Researcher: The target is dynein light chain: MADDNKSPPPTAREKLDAQIKSADMTDDMQQEAIEVAQEAMGKFSIEKDIAQHIKRTFDDRKGPTWHCIVGRNFGSYVTHETKHFIYFYLGHCAILLFKTQ

The starting binder is an antibody Fv: VH: QVQLLESGAVLARPGTSVKISCKASGFSKYYRGVHWVKQRPGQGLEWIGGNRQYDGKLMYDPKFQGRVTITADTSTSTVFMELSSLRSEDTAVYYCARGTTVLLAYWGQGTLVTVSS VL: DIQMTQSPSSLSASVGDRVTITCKASQDVSDRLSWYQQKPEKAPKSLIYYADILDDGVPSRFSGSGSGTDYTLTISSLQPEDFATYYCLQGRSYPLTFGGGTKVEIK

Folding the sequences together gives this model.
């Protein structure tokens, strides 16, 4: 049998699967956070730029003040507005997104 | 797919009021803030007012202060703009749009208002 | 209010030309700037948001750049469908304010 090692077409890219580690957030908002993070990781390679895109998108859509940290290995301890916290992995990136008053 | 449909053209007399509707068909999870934009014949775009997406607060350009009222009927997915004390310089196309302050993502077809003396 | 000064007010260009349009804000708008295309008797269409991010479906010949008070829209190779009027919009402070527009005409 012929072996076809050719990559999928350019428009059929594999999305990174999210693994939610901790959330105090509605299901709809969790899905939005994942989608915005996927978009950010598709547009930016630097963790700071990924975090900026997620934070400012949420500020504009959901109101200030959001905070976002993107990295691989970090500890965190934060106070957040109730129902406005998510911590998830997208590929090898850890993403912390939360809102303060 | 979101589409915005505005009410039909209006011919009005000076000193009267006009109320324009903008009905959304379809739903955007992400771009729901209301914006109204004026364009006089042969002129540029001018923001009139809208609601802030995340808390619904109404914001108006001071140039239209006291003459513009934005309202909504959520049961019909329709937004309205009322412009009172009409003048000849109010002759324009009025667009509704939906979005955040950094992206007016969806636009209505425009409503021509003609104010004749 | 933040005033947006857009230049030029009009230009003539040929298909394939590189076109550059600028907007200058009277105050820092912190990349909260969007660009719109409007064809005659049609509603505006969004092109760019956050100064340099293309909206979905916008051809890659369009690009945005700038920061602070100075922003630029570039069309790298003008196409026949690009003859239109272009507007910037600042979304940093209410009221939102448009630039005066740039009419791009075929030479």
């Amino acid at each position: 049998m012929a072996d076809d090692n050719k990559s999928p077409p350019p428009t059929a890219r594999e999305k990174l699967d999210a693994q939610i580690k901790s959330a105090d957030m509605t299901d709809d908002m969790q899905q939005e956070a994942i989608e915005v993070a996927q978009e950010a990781m598709g547009k930016f390679s630097i963790e700071k730029d990924i975090a900026q895109h997620i934070k400012r998108t949420f500020d504009d859509r959901k109101g200030p003040t959001w905070h976002c940290i993107v990295g691989r290995n970090f500890g965190s301890y934060v106070t957040h507005e109730t129902k406005h916290f998510i911590y998830f992995y997208l590929g090898h990136c850890a993403i912390l997104l939360f809102k303060t008053q | 797919q979101v589409q915005l449909l505005e009410s039909g053209a209006v011919l009005a007399r000076p000193g009267t009021s006009v109320k324009i509707s903008c009905k959304a068909s379809g739903f955007s999870k992400y771009y729901r803030g209301v914006h109204w934009v004026k364009q006089r014949p042969g002129q540029g775009l001018e923001w009139i007012g809208g609601n802030r997406q995340y808390d619904g607060k109404l914001m108006y350009d001071p140039k239209f202060q006291g003459r513009v009222t934005i309202t909504a009927d959520t049961s019909t997915s329709t937004v309205f703009m009322e412009l009172s004390s009409l003048r000849s310089e109010d002759t324009a196309v009025y667009y509704c749009a939906r979005g955040t302050t950094v992206l007016l993502a969806y636009w209505g077809q425009g409503t021509l208002v003609t104010v004749s003396s | 209010d933040i005033q947006m000064t857009q230049s030029p007010s009009s230009l003539s260009a040929s298909v394939g030309d590189r076109v550059t349009i600028t907007c200058k804000a009277s105050q820092d708008v912190s990349d909260r700037l969007s660009w719109y295309q409007q064809k005659p008797e049609k509603a505006p269409k969004s092109l760019i948001y956050y100064a340099d991010i293309l909206d979905d479906g916008v051809p890659s010949r369009f690009s945005g750049s700038g920061s602070g008070t100075d922003y630029t829209l570039t069309i790298s190779s003008l196409q026949p469908e690009d003859f239109a009027t272009y507007y910037c919009l600042q979304g940093r402070s209410y009221p939102l304010t448009f630039g005066g527009g740039t009419k791009v005409e075929i030479k």

Where do they meet?

Modeller: On target helices bearing E32, E35, E39, K43, H53, R56 and D60 to K62, plus loop residues F44, G63 and P64. HC and LC mark the binder's heavy and light chains, each numbered sequentially. However plausible, all structures and outcomes here are computed, not measured.

Researcher: In LC D55A + LC R92D, neither original residue steadily touches the target. Is predicted binding worse or better?

Modeller: Better, so this mutant becomes the incumbent. Neither replacement makes steady contact, but the LC L54 backbone gains a hydrogen bond to target K43. The benefit may be indirect, through how that loop settles.

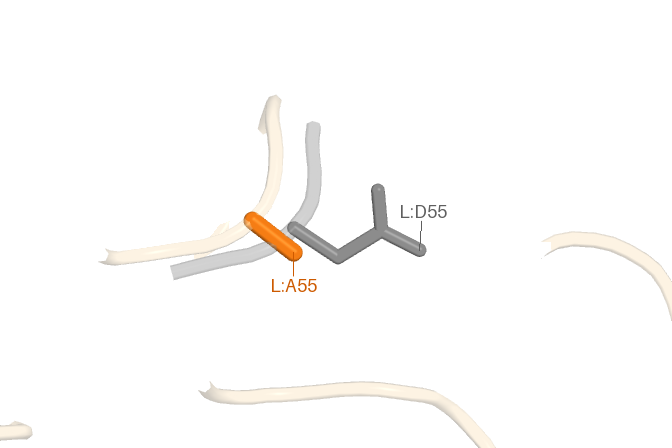
LC D55A, with the old side chain gray and the new orange; target residues, blue in close-ups, are too distant to appear. Here and below, any dashes link polar atoms that lie close in one sampled model; the discussion ignores those that don't recur across predictions.

Researcher: LC R32 forms a salt bridge with target D60, while LC Y50 lies against target R56 and hydrogen-bonds to its backbone and to D60. Is LC R32K + LC Y50H neutral?

Modeller: Yes, about neutral in the predictions, and the incumbent stays. Lysine loses the bridge, but histidine touches both target residues and still bonds to D60. New contacts, HC V102 with target D60 and LC D56 with target K43, may compensate.

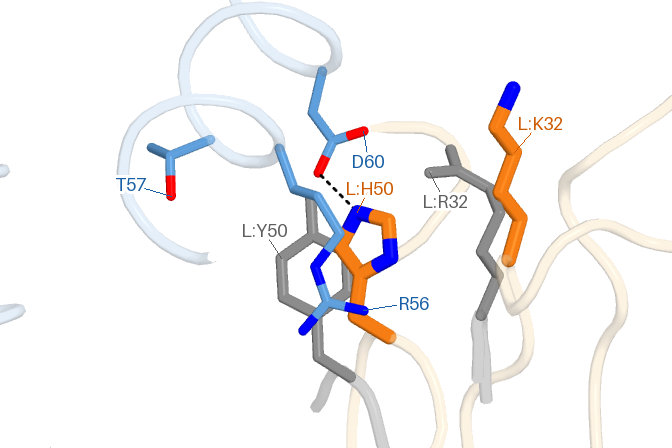
LC R32K + LC Y50H beside target R56, T57 and D60.

Researcher: HC T100Y + LC R32N replaces a threonine resting on target D60 and the arginine bridging to it. Does that reduce the hold?

Modeller: Yes, the predicted hold is greatly reduced. No reliable pose emerges, so crowding by tyrosine and loss of the charge pair are only possible explanations.

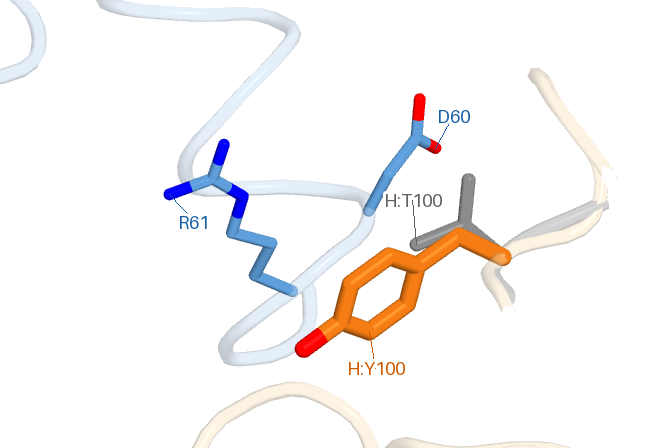
HC T100Y laid onto the earlier pose, with target D60 and R61.

Researcher: HC Y54 covers target K62, G63 and P64, while LC D52 has no stable partner. With HC Y54W + LC D52S, is there gain, loss or no real change?

Modeller: A predicted gain, and both substitutions carry forward. Tryptophan covers the same residues, its broader ring plausibly suiting the glycine and proline surface. Serine makes no steady contact, though it may contribute. HC Q53 and HC T100 engage target R61, while the latter leaves D60 and LC L54 loses its bond.

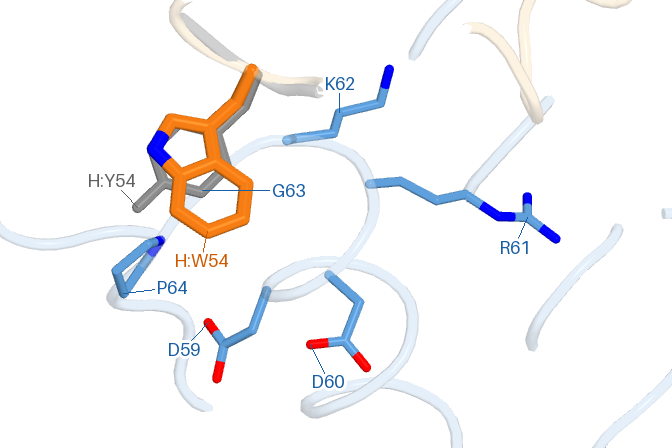
HC Y54W beside target D59 through P64.

Researcher: HC W54V + LC R32K replaces that ring and the arginine paired with target D60. Does it give better affinity than the incumbent?

Modeller: No, far poorer predicted affinity. Valine only grazes target K62 and G63, lysine makes no bridge, and the binder shifts, losing hydrogen bonds to target E39 and R56. Since LC R32K is tolerated alongside LC Y50H, I suspect the missing ring.

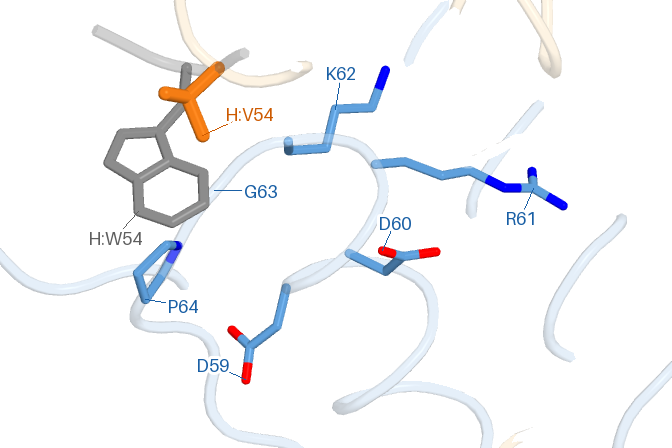
HC W54V beside target D59 through P64.

Researcher: HC Y30 touches target E32 and R61 and hydrogen-bonds to E35; HC Y31 bonds to target R61. Is the effect of HC Y30F + HC Y31F positive, negative or null?

Modeller: Negative, as modelled. Neither phenylalanine keeps steady contact, and the pose moves. Only the hydroxyls are removed, suggesting that at least one helps anchor this loop on the charged surface.

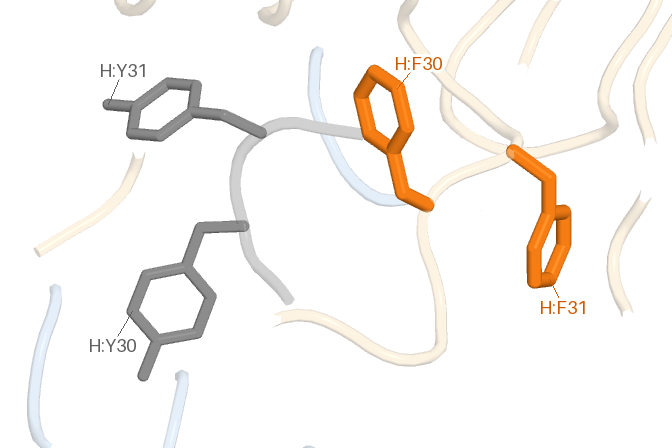
HC Y30F + HC Y31F, with the old binder laid onto the new pose and no target residue near enough to draw.

Researcher: HC Y30V + LC D31P + LC D56N replaces the tyrosine bonded to target E35, an aspartate brushing target R56, and another without steady contact. Worse or better?

Modeller: Binding is predicted to be far worse. Proline meets target R56 and asparagine grazes P8, but valine is disengaged, the pose shifts, and HC Y31 loses its bond. Losing the tyrosine probably contributes.

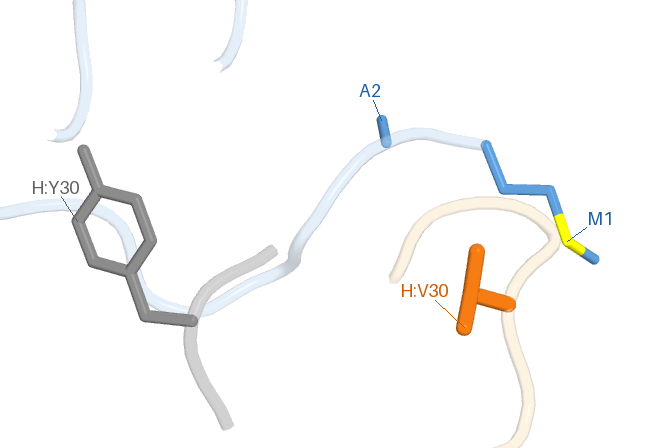
HC Y30V, with the old binder laid onto the new pose, near target M1 and A2.

Researcher: HC Y30V + HC L103F replaces that same tyrosine and a leucine lacking steady contact. Is this neutral?

Modeller: No, it is computed to be detrimental. Valine touches target R61 but not E32 or E35, and phenylalanine finds no partner. Three other contacts with R61 disappear, although LC D31 bridges to target R56. Valine seems too short to span the site as tyrosine does.

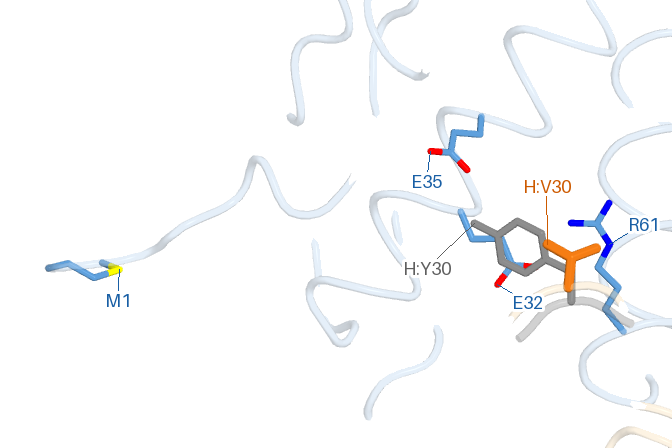
HC Y30V with target M1, E32, E35 and R61.

Researcher: HC Y30F + HC Y31H + LC Y50D changes the tyrosines bonded to target E35 and R61, and the one contacting H53, R56 and D60. Does the hold weaken?

Modeller: Yes, the expected hold is much weaker, with no dependable pose to inspect. Aspartate would remove a ring and put negative charge near target D60, so repulsion is one plausible cause.

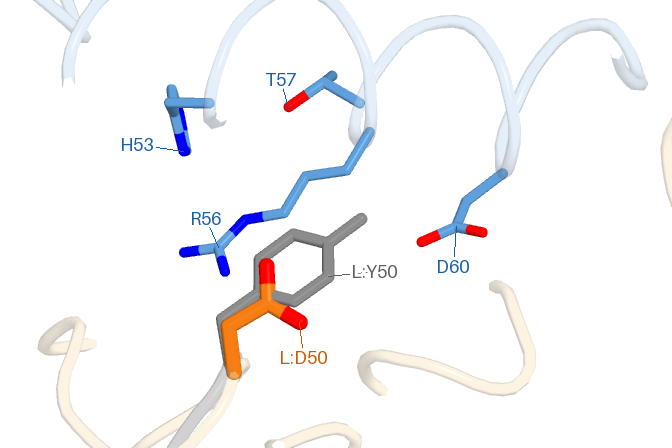
LC Y50D laid onto the earlier pose, with target H53, R56, T57 and D60.

Researcher: Say we make LC R32N + LC D56A, replacing the arginine bridging to target D60 and an unengaged aspartate. Gain, loss or no real change?

Modeller: A large predicted loss. Neither replacement makes steady contact, and LC Y50 and HC Y31 lose their bonds to target D60 and R61, respectively. HC T100 and HC V102 reach D60 but apparently cannot compensate. Short, uncharged asparagine probably leaves that carboxylate poorly partnered.

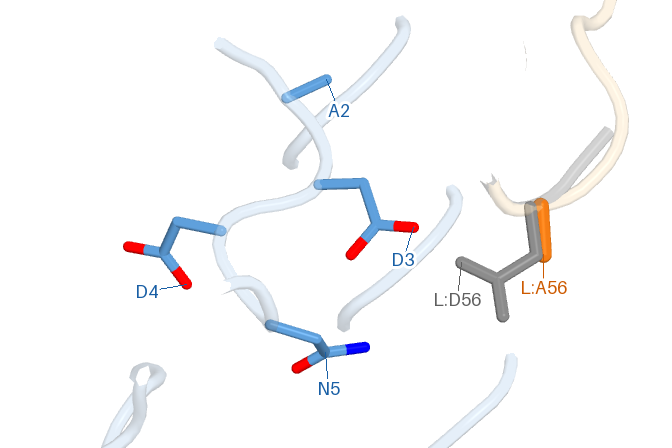
LC D56A near target A2, D3, D4 and N5.

Researcher: Framework residue LC Y49 hydrogen-bonds to target E39, and LC L54 skims target K43. Does LC Y49R + LC L54I improve on the incumbent's affinity?

Modeller: No, predicted affinity is poorer. Arginine forms a salt bridge with target E39 but also approaches R61, where repulsion may outweigh the attraction. Isoleucine has no lasting contact, and the tyrosine bonds to target D60 and R61 again disappear.

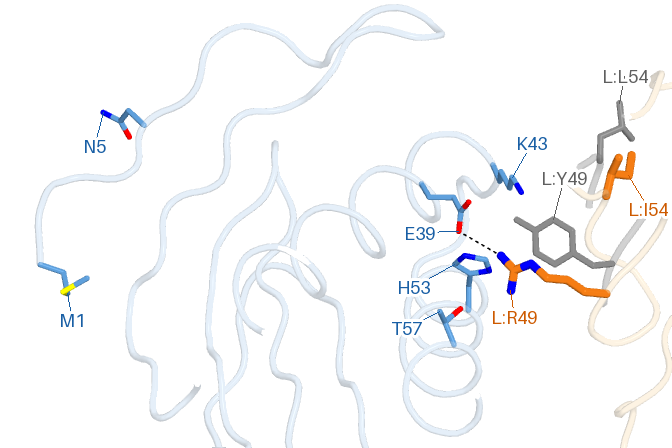
LC Y49R + LC L54I with target residues including E39, K43, H53 and T57.

Researcher: In HC V34Y + HC T101S + LC I53V, only the isoleucine starts with steady contacts, against target K43 and F44. Positive, negative or null?

Modeller: Positive for computed affinity, making this the incumbent. Valine retains target K43, and neither HC replacement engages. LC Y49 trades target E39 for H53, LC L54 regains its backbone bond, and HC T100 returns from target R61 to D60. The smaller valine may let its neighbours settle, but no substitution is isolated.

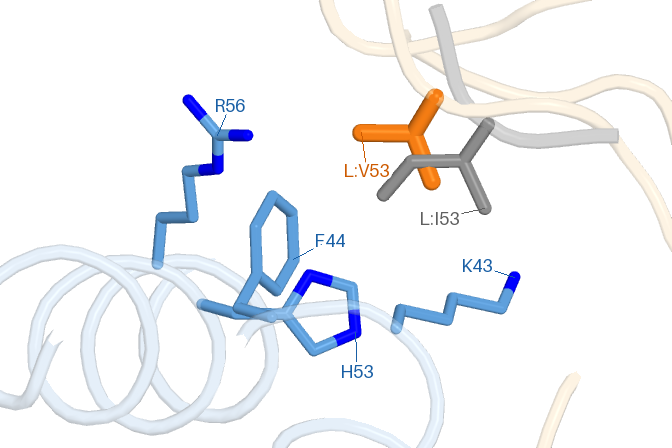
LC I53V beside target K43, F44, H53 and R56.

Researcher: HC W54 now covers target D60 and K62 to P64, and LC V53 touches target K43. Is binding worse or better with the reversions HC W54Y + LC V53I?

Modeller: Worse, by prediction. Tyrosine misses target D60. Isoleucine adds target F44 and H53, yet LC Y49 leaves H53 and LC D56 loses a salt bridge to target K43. The smaller ring, the bulkier isoleucine or both could be responsible.

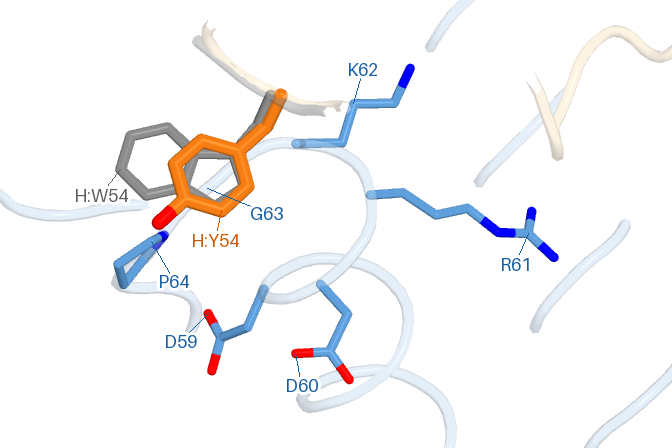
HC W54Y beside target D59 through P64.

Researcher: HC Y31 hydrogen-bonds to target R61, and HC L104 has no steady contact. Is HC Y31I + HC L104F neutral?

Modeller: No, it is predicted to be beneficial and becomes the incumbent. Isoleucine merely brushes target R61, HC Y30 loses contact with that arginine, and phenylalanine stays unengaged. The contacts do not explain the gain.

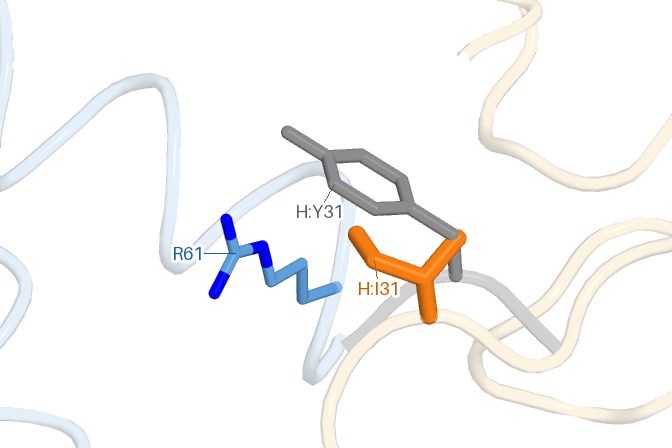
HC Y31I beside target R61.

Researcher: LC Y49 rests on target H53, and LC Y50 bonds to target D60 and the R56 backbone. Does LC Y49I + LC Y50W reduce the hold?

Modeller: Yes, the modelled hold is reduced. Isoleucine loses target H53, while tryptophan lies against R56 and D60 without either hydrogen bond. HC T100 gains a bond to D60, but that and the larger ring seemingly cannot cover the losses.

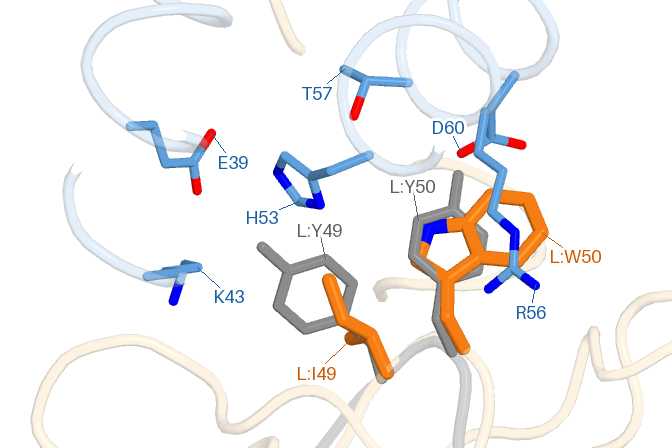
LC Y49I + LC Y50W with target E39, K43, H53, R56, T57 and D60.

Researcher: Which design is best overall?

Modeller: The incumbent, carrying HC Y31I + V34Y + Y54W + T101S + L104F and LC D52S + I53V + D55A + R92D. It is predicted to bind far better than the start, with a confidently modelled interface: VH: QVQLLESGAVLARPGTSVKISCKASGFSKYIRGYHWVKQRPGQGLEWIGGNRQWDGKLMYDPKFQGRVTITADTSTSTVFMELSSLRSEDTAVYYCARGTSVLFAYWGQGTLVTVSS VL: DIQMTQSPSSLSASVGDRVTITCKASQDVSDRLSWYQQKPEKAPKSLIYYASVLADGVPSRFSGSGSGTDYTLTISSLQPEDFATYYCLQGDSYPLTFGGGTKVEIK

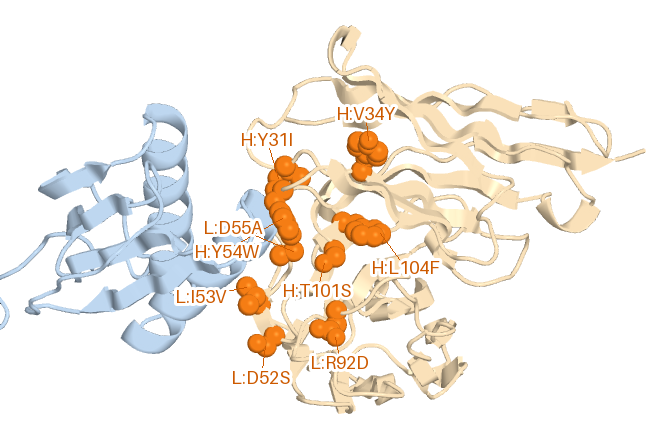
The whole final complex, target pale blue and binder pale orange, with side chains that differ from the start as orange spheres.

Researcher: What does this target want from a binder?

Modeller: Every mutant combines substitutions, so preferences at single positions are inferences. The predictions favor surrounding target D60 with a long positive side chain at LC R32, a hydrogen-bonding ring at LC Y50 and a compact residue at HC T100. Lysine and histidine together are tolerated at those LC positions.

They also favor a broad ring at HC W54 over target K62 to P64, and tyrosine at HC Y30 against target E32 and E35, whereas the neighbouring HC Y31 is replaceable. Aromatic LC Y49 suits target H53. Small, hydrophobic LC V53 fits against target K43 and F44, with the LC L54 backbone and acidic LC D56 also holding K43.

They disfavor shrinking HC Y30 or HC W54 to valine, asparagine at LC R32, extra bulk or negative charge beside target D60, and positive charge near target R61.